Designing a minibinder for the phage XkdN-like protein

The target was the phage XkdN-like protein from Eubacteriales Family XIII Incertae Sedis, possibly a single domain of it.

Target sequence: MGGISNTDKNITLDDFIKKSVERYKNRKMVVNLEVNGDLIPFNRPSEYDLLRYIDDTARAIEWDSNGKYTGQDSSKMFESSRDFVYATCKFMQDKELQKAFEVTEPTDVVVKICGVEGTLELAAKIKEAFDGDRLATEVDNIIKN

Starting binder sequence: MSLRLLMLKIGLDNFKDAFLIPLLIKQATDKQMEEAVDASGGKDEELLKVVDETTKAFDAKEADMQKKLDSLTEVVKEQEKEDAAEAAAQ

Predicted complex (target, then binder):
Amino acid sequence: MGGISNTDKNITLDDFIKKSVERYKNRKMVVNLEVNGDLIPFNRPSEYDLLRYIDDTARAIEWDSNGKYTGQDSSKMFESSRDFVYATCKFMQDKELQKAFEVTEPTDVVVKICGVEGTLELAAKIKEAFDGDRLATEVDNIIKN
Amino acid sequence: MSLRLLMLKIGLDNFKDAFLIPLLIKQATDKQMEEAVDASGGKDEELLKVVDETTKAFDAKEADMQKKLDSLTEVVKEQEKEDAAEAAAQ
Repeated sequence: MGGISNTDKNITLDDFIKKSVERYKNRKMVVNLEVNGDLIPFNRPSEYDLLRYIDDTARAIEWDSNGKYTGQDSSKMFESSRDFVYATCKFMQDKELQKAFEVTEPTDVVVKICGVEGTLELAAKIKEAFDGDRLATEVDNIIKN
Repeated sequence: MSLRLLMLKIGLDNFKDAFLIPLLIKQATDKQMEEAVDASGGKDEELLKVVDETTKAFDAKEADMQKKLDSLTEVVKEQEKEDAAEAAAQ
């Protein structure tokens, strides 16, 4: 009970709710990025897809016993980027597109359209485009107030 | 930008982001441990030992991650210089 009267001098719960909902509504949900000269829409990644991309690429870095960089697993970095591009792009997920490229694994369409370097670069651009509010939100969800 | 530099920059940026998550978890854990110590009046010796061990373990992890960040940052800087020199020679 000892703090109730003091809350009347702070932001009200109603005002906090309104501001929080407005900030949430103003999030970017789609961005358009250039692929081979065409603007293609990309969806805001789920928290799972974003954290998996971050974790998989961070874990691809190789260290010696002293913590010095010695290299990276380039295949893991590519595959993580490919999966992130695929998960965030409905065009890449389209079955007619996949049939046109005759892919066995659907995510292979990404490298056929973008190449290895293009796939790596595009994944990074997608993350950067949504970077402004995704990680802080996910950490807040994990950590108690 | 060369493929090597691209991969190095992706690795550096995402390693930084991966490090941020544990830092924020520690911040919340520290608050919980502080509240538990306060609730015990600072007299629960087993709790104080757990708090001390947890703090030391996290500090060691943070130092290790900072060392890795410093190493990777230097490698990125070296590759940026090599790419710039190559571009100027064209």

All structures were generated by a model, and all effects on binding were predicted from them rather than measured.

The first variant swapped binder methionine 7 to phenylalanine and valine 75 to asparagine, and the modelled complex seemed about as tightly bound as the start. In the first helix, Phe7 kept methionine's contacts with target Ser74, Met77 and Leu120 and also reached Gln72. In the second helix, Asn75 lay against target Tyr69 as valine had. The start remained the running best.

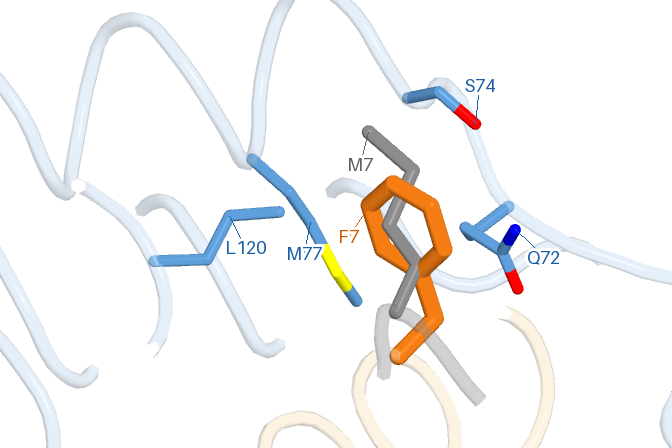
Binder methionine 7 to phenylalanine near target Gln72, Ser74, Met77 and Leu120, with the old side chain gray, the new one orange and target residues blue. The close-ups each come from a single predicted structure, whose polar contacts are dashed; a bond that most other predictions lack is treated as absent in the text.

The expected effect of swapping isoleucine 10 to valine and lysine 67 to glutamine was little change in binding. Ile10, in the first helix, had packed against target Thr57, Met77, Leu120 and Ala124, whereas the shorter valine only grazed that area. Gln67, in the second helix, gained a hydrogen bond to the backbone of target Asn66. Neither swap was kept.

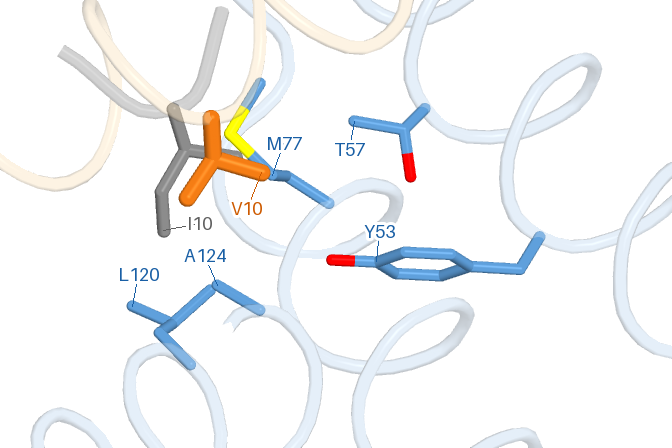
Binder isoleucine 10 to valine, with target Tyr53, Thr57, Met77, Leu120 and Ala124.

Swapping aspartate 13 to serine and glutamine 32 to lysine was predicted to make the binder hold the target much as before. Neither first-helix position had a steady target contact, and afterward Ser13 merely brushed target Lys127. The running best was unchanged.

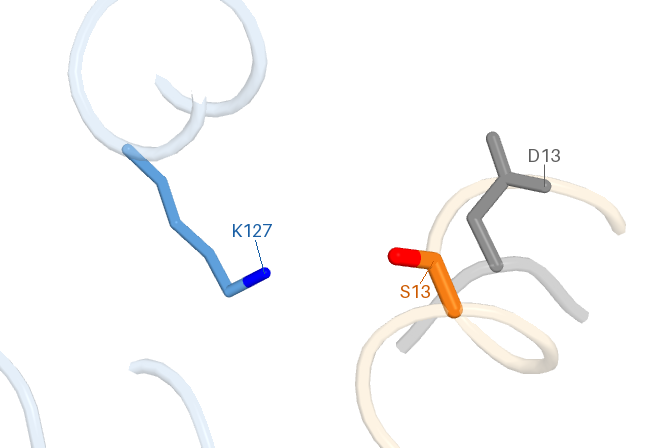
Binder aspartate 13 to serine, with target Lys127.

With glycine 11 to leucine and aspartate 17 to serine, both in the first helix, the modelled complex seemed more tightly bound. Glycine had hardly reached the target, while Leu11 packed against target Ile61, Gln72 and Met77. Asp17 had formed a salt bridge with target Lys127 but also sat near the like charge of target Asp131. Ser17 stayed against target Ile54, lost Leu135 and hydrogen-bonded to Lys127, whose salt bridge passed to binder Asp13. Filling a largely hydrophobic gap and easing repulsion could each have helped, but the swaps were not tested separately. This variant became the running best.

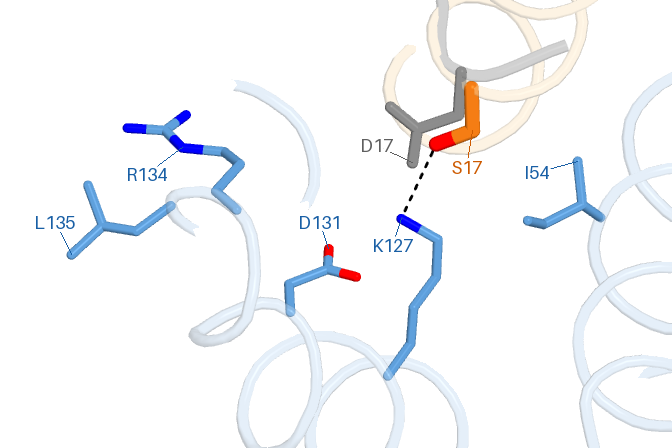
Binder aspartate 17 to serine, with target Ile54, Lys127, Asp131, Arg134 and Leu135.

The predicted effect of arginine 4 to leucine and leucine 72 to tyrosine was weaker binding. Position 4, early in the first helix, only skimmed the target with either residue. In the second helix, Tyr72 kept leucine's contacts with target Trp63 and Tyr69 and added Ile61, while binder Asn14 lost target Ile54. The larger ring may have shifted the fit, though neither swap could be blamed alone. Both were dropped.

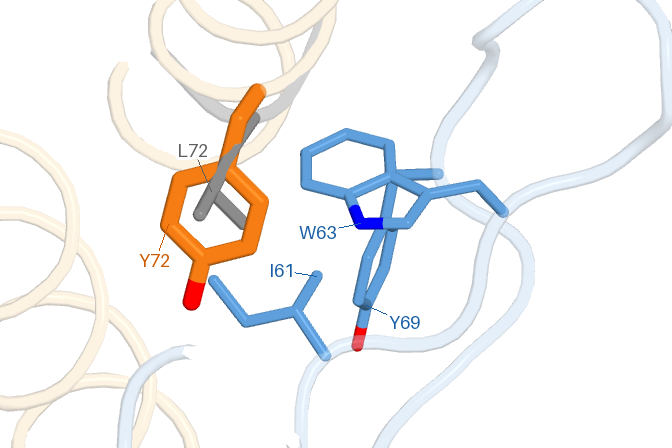
Binder leucine 72 to tyrosine, with target Ile61, Trp63 and Tyr69.

Isoleucine 10 to valine, this time alone, was predicted to leave binding about the same. Val10 retained target Met77 but lost Leu120 and Ala124, and binder Met7 lost target Ser74 and Leu120. The site apparently tolerated a smaller branched side chain, but Ile10 stayed.

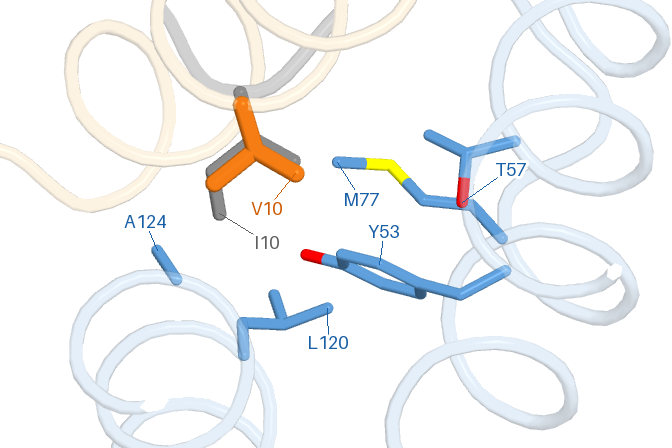
Binder isoleucine 10 to valine, with target Tyr53, Thr57, Met77, Leu120 and Ala124.

With isoleucine 10 to tyrosine, the modelled complex seemed more loosely bound. Tyr10 touched target Met77, Leu120 and Ala124 as isoleucine had, and reached Glu121, which binder Leu6 no longer contacted. Since valine had been tolerated, the ring was probably too bulky for this spot. The swap was not kept.

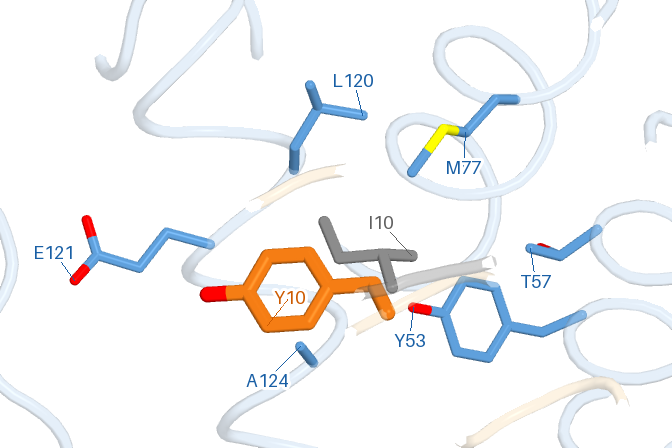
Binder isoleucine 10 to tyrosine, with target Tyr53, Thr57, Met77, Leu120, Glu121 and Ala124.

The computed effect of valine 75 to isoleucine was neither stronger nor weaker binding. Both side chains rested on target Tyr69, so the extra carbon found no new partner, and binder Met7 lost target Leu120. Val75 stayed.

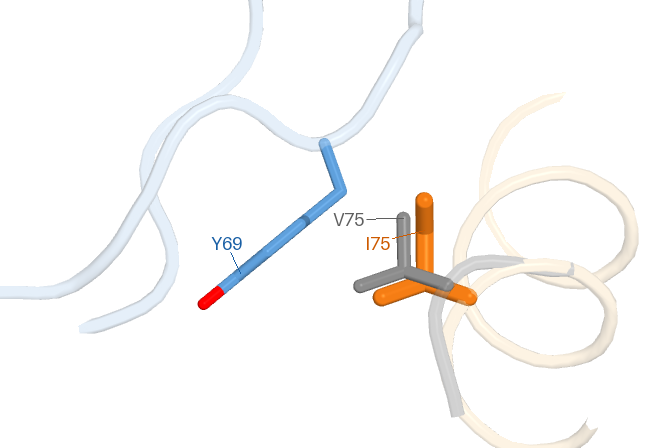
Binder valine 75 to isoleucine, with target Tyr69.

Swapping methionine 7 to asparagine and alanine 18 to serine was predicted to make little difference to binding. The shorter, polar Asn7 kept target Met77 but gave up Gln72, Ser74 and Leu120. Further along the first helix, Ser18 remained marginal, grazing target Ile54, Asp55 and Ala58. Together with the phenylalanine variant, this suggested that position 7 was permissive. The running best stood.

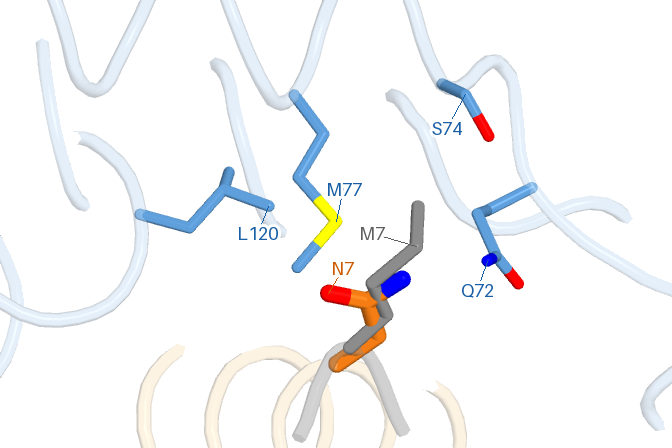
Binder methionine 7 to asparagine, with target Gln72, Ser74, Met77 and Leu120.

With serine 71 to leucine and valine 75 to threonine, both in the second helix, the modelled complex seemed about as tightly bound. Leu71 could not make serine's hydrogen bond to the backbone of target Tyr69, but it kept target Lys68 and added Gly67. Thr75 still met Tyr69, and binder Lys67 gained a hydrogen bond to the backbone of target Asn66. These changes may have balanced out, and neither swap was retained.

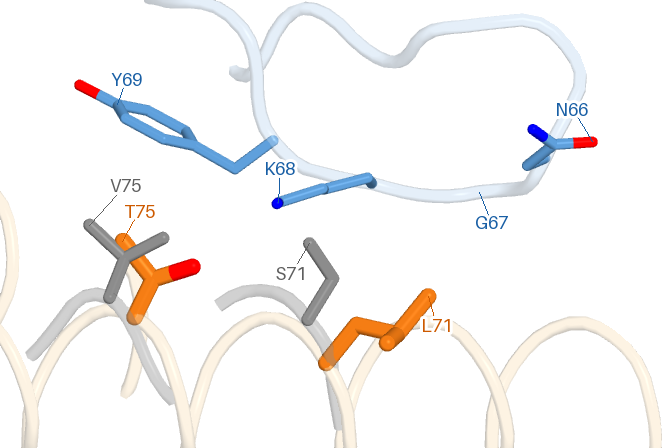
Binder serine 71 to leucine and valine 75 to threonine, with target Asn66, Gly67, Lys68 and Tyr69.

The predicted effect of proline 22 to phenylalanine was stronger binding. The contacts did not explain it: neither residue steadily touched the target, and binder Met7 lost target Ser74 and Leu120. Proline lacks the backbone hydrogen that a helix uses for hydrogen bonding, so replacing it may have steadied or reshaped the first helix. This variant became the running best.

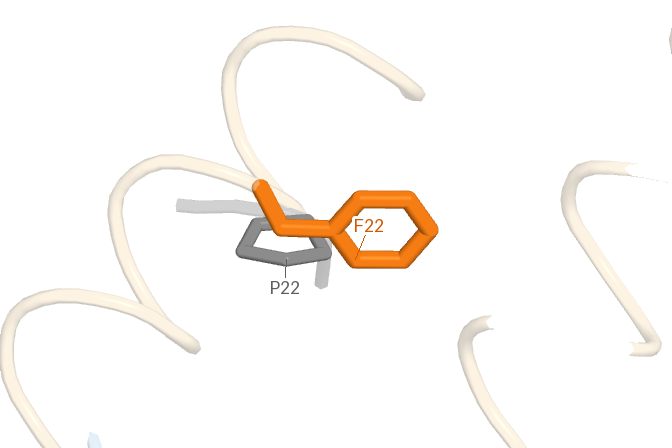
Binder proline 22 to phenylalanine, with no target residue close enough to be drawn.

Lysine 16 to histidine was predicted to leave the binder's grip roughly unchanged. In the running best, this first-helix lysine packed against target Val139 and formed a salt bridge with Asp140, whereas His16 had no steady contact. Nearby packing rearranged, with binder Leu20, Ile21 and Leu23 gaining target Ala136, Leu135 and Val139 respectively, while Phe19 lost target Ile143 and Leu23 lost Ile142. Lys16 stayed.

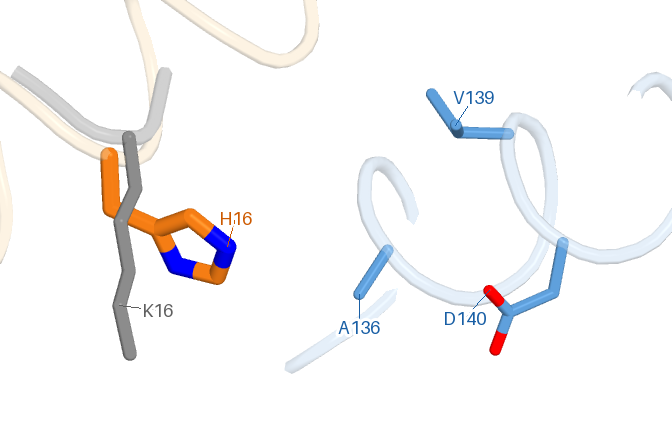
Binder lysine 16 to histidine, with target Ala136, Val139 and Asp140.

With isoleucine 10 to tryptophan, the modelled complex seemed far more loosely bound. Trp10 kept target Leu120 and Ala124 but traded Met77 for Glu121. Binder Leu6 lost target Glu117, and binder Asn14 lost target Ile54. The progression from valine through tyrosine to tryptophan suggested a size limit, beyond which the helix could not seat well. The swap was dropped.

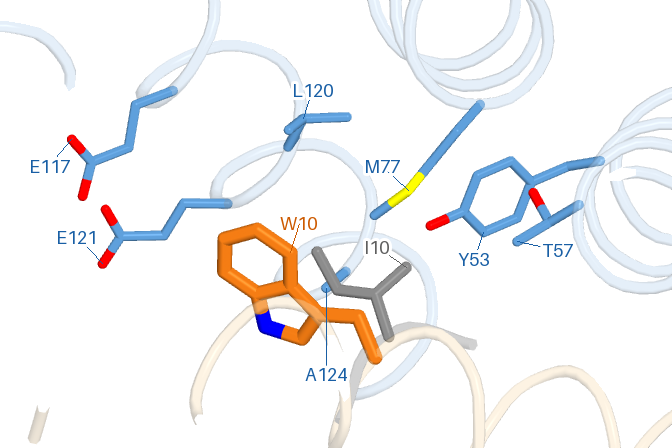
Binder isoleucine 10 to tryptophan, with target Tyr53, Thr57, Met77, Glu117, Leu120, Glu121 and Ala124.

The predicted effect of leucine 8 to tryptophan was much weaker binding. In the first helix, Trp8 packed on target Tyr69 as leucine had and added a hydrogen bond to it, while binder Asn14 gained contacts with target Thr57 and Lys127. These gains did not account for the result, although the large ring may have been hard to accommodate beside the Tyr69 loop. Leu8 stayed.

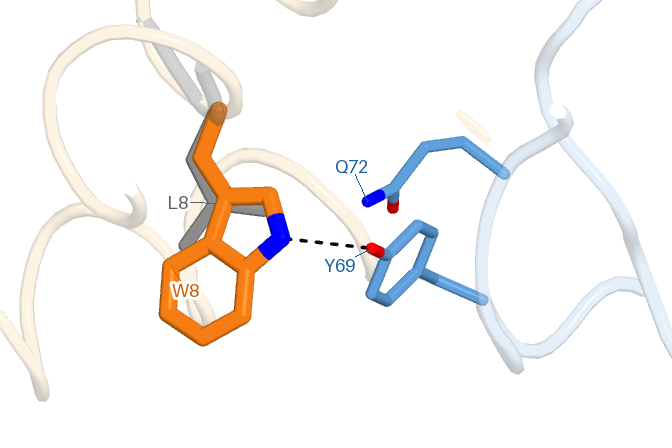
Binder leucine 8 to tryptophan, with target Tyr69 and Gln72.

Lysine 16 to methionine was predicted to make the binder bind about as well as before. Like histidine, Met16 lost target Val139 and the Asp140 salt bridge, and binder Phe19 and Leu23 again lost target Ile143 and Ile142. Both variants implied that the salt bridge contributed little. The running best was unchanged.

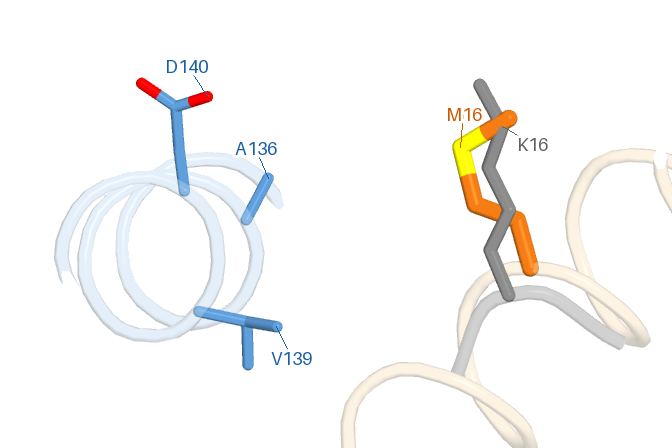
Binder lysine 16 to methionine, with target Ala136, Val139 and Asp140.

With binder lysine 68 to arginine, the modelled complex seemed about as tightly bound. Both long, positive side chains lay against target Trp63 and Gly67 from the second helix, so the chemistry changed little, although binder Ser71 lost target Lys68. The swap was not kept.

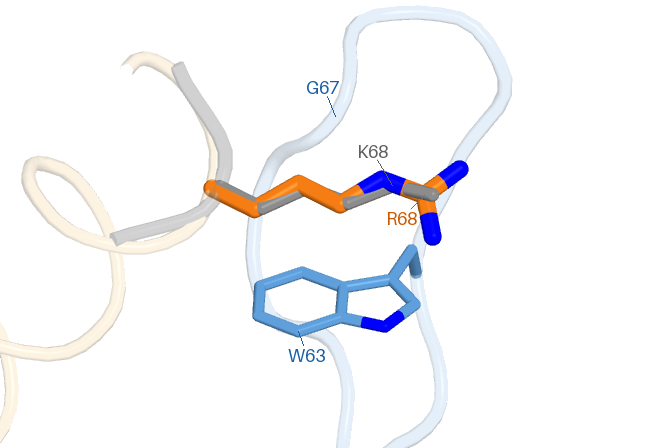
Binder lysine 68 to arginine, with target Trp63 and Gly67.

The best design overall carried glycine 11 to leucine, aspartate 17 to serine and proline 22 to phenylalanine. It was predicted to bind far better than the start, with a confidently modelled interface.

Final binder sequence: MSLRLLMLKILLDNFKSAFLIFLLIKQATDKQMEEAVDASGGKDEELLKVVDETTKAFDAKEADMQKKLDSLTEVVKEQEKEDAAEAAAQ

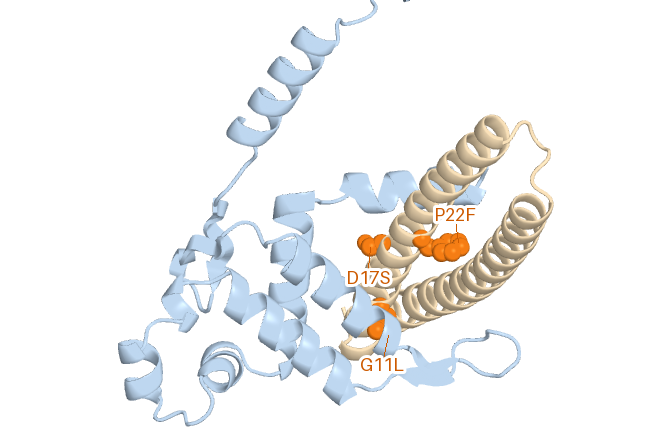
The whole final complex, with the target pale blue, the binder pale orange and side chains that differ from the start as orange spheres.

The predictions favored a first helix presenting mostly hydrophobic side chains. Binder position 10 suited isoleucine or valine against target Met77, and position 8 suited leucine against target Tyr69. Leucine at 11, facing target Ile61, Gln72 and Met77, was favored jointly with neutral serine at 17, which left target Lys127 paired with binder Asp13. Phenylalanine was preferred to proline at 22, perhaps for the helix itself. Binder Asn14, Phe15, Phe19, Leu20, Ile21 and Leu23 also carried the interface, though none was varied.

On the second helix, binder Lys68 and Leu72 covered target Trp63, with Leu72 and Val75 meeting Tyr69. Positions 7, 16, 68, 71 and 75 accepted the alternatives tried, some only in pairs. The predictions argued most strongly against tryptophan at 8 or 10, and also against tyrosine at 10 and the pairing of Leu4 with Tyr72. An added contact from a larger ring was no guarantee of better predicted binding.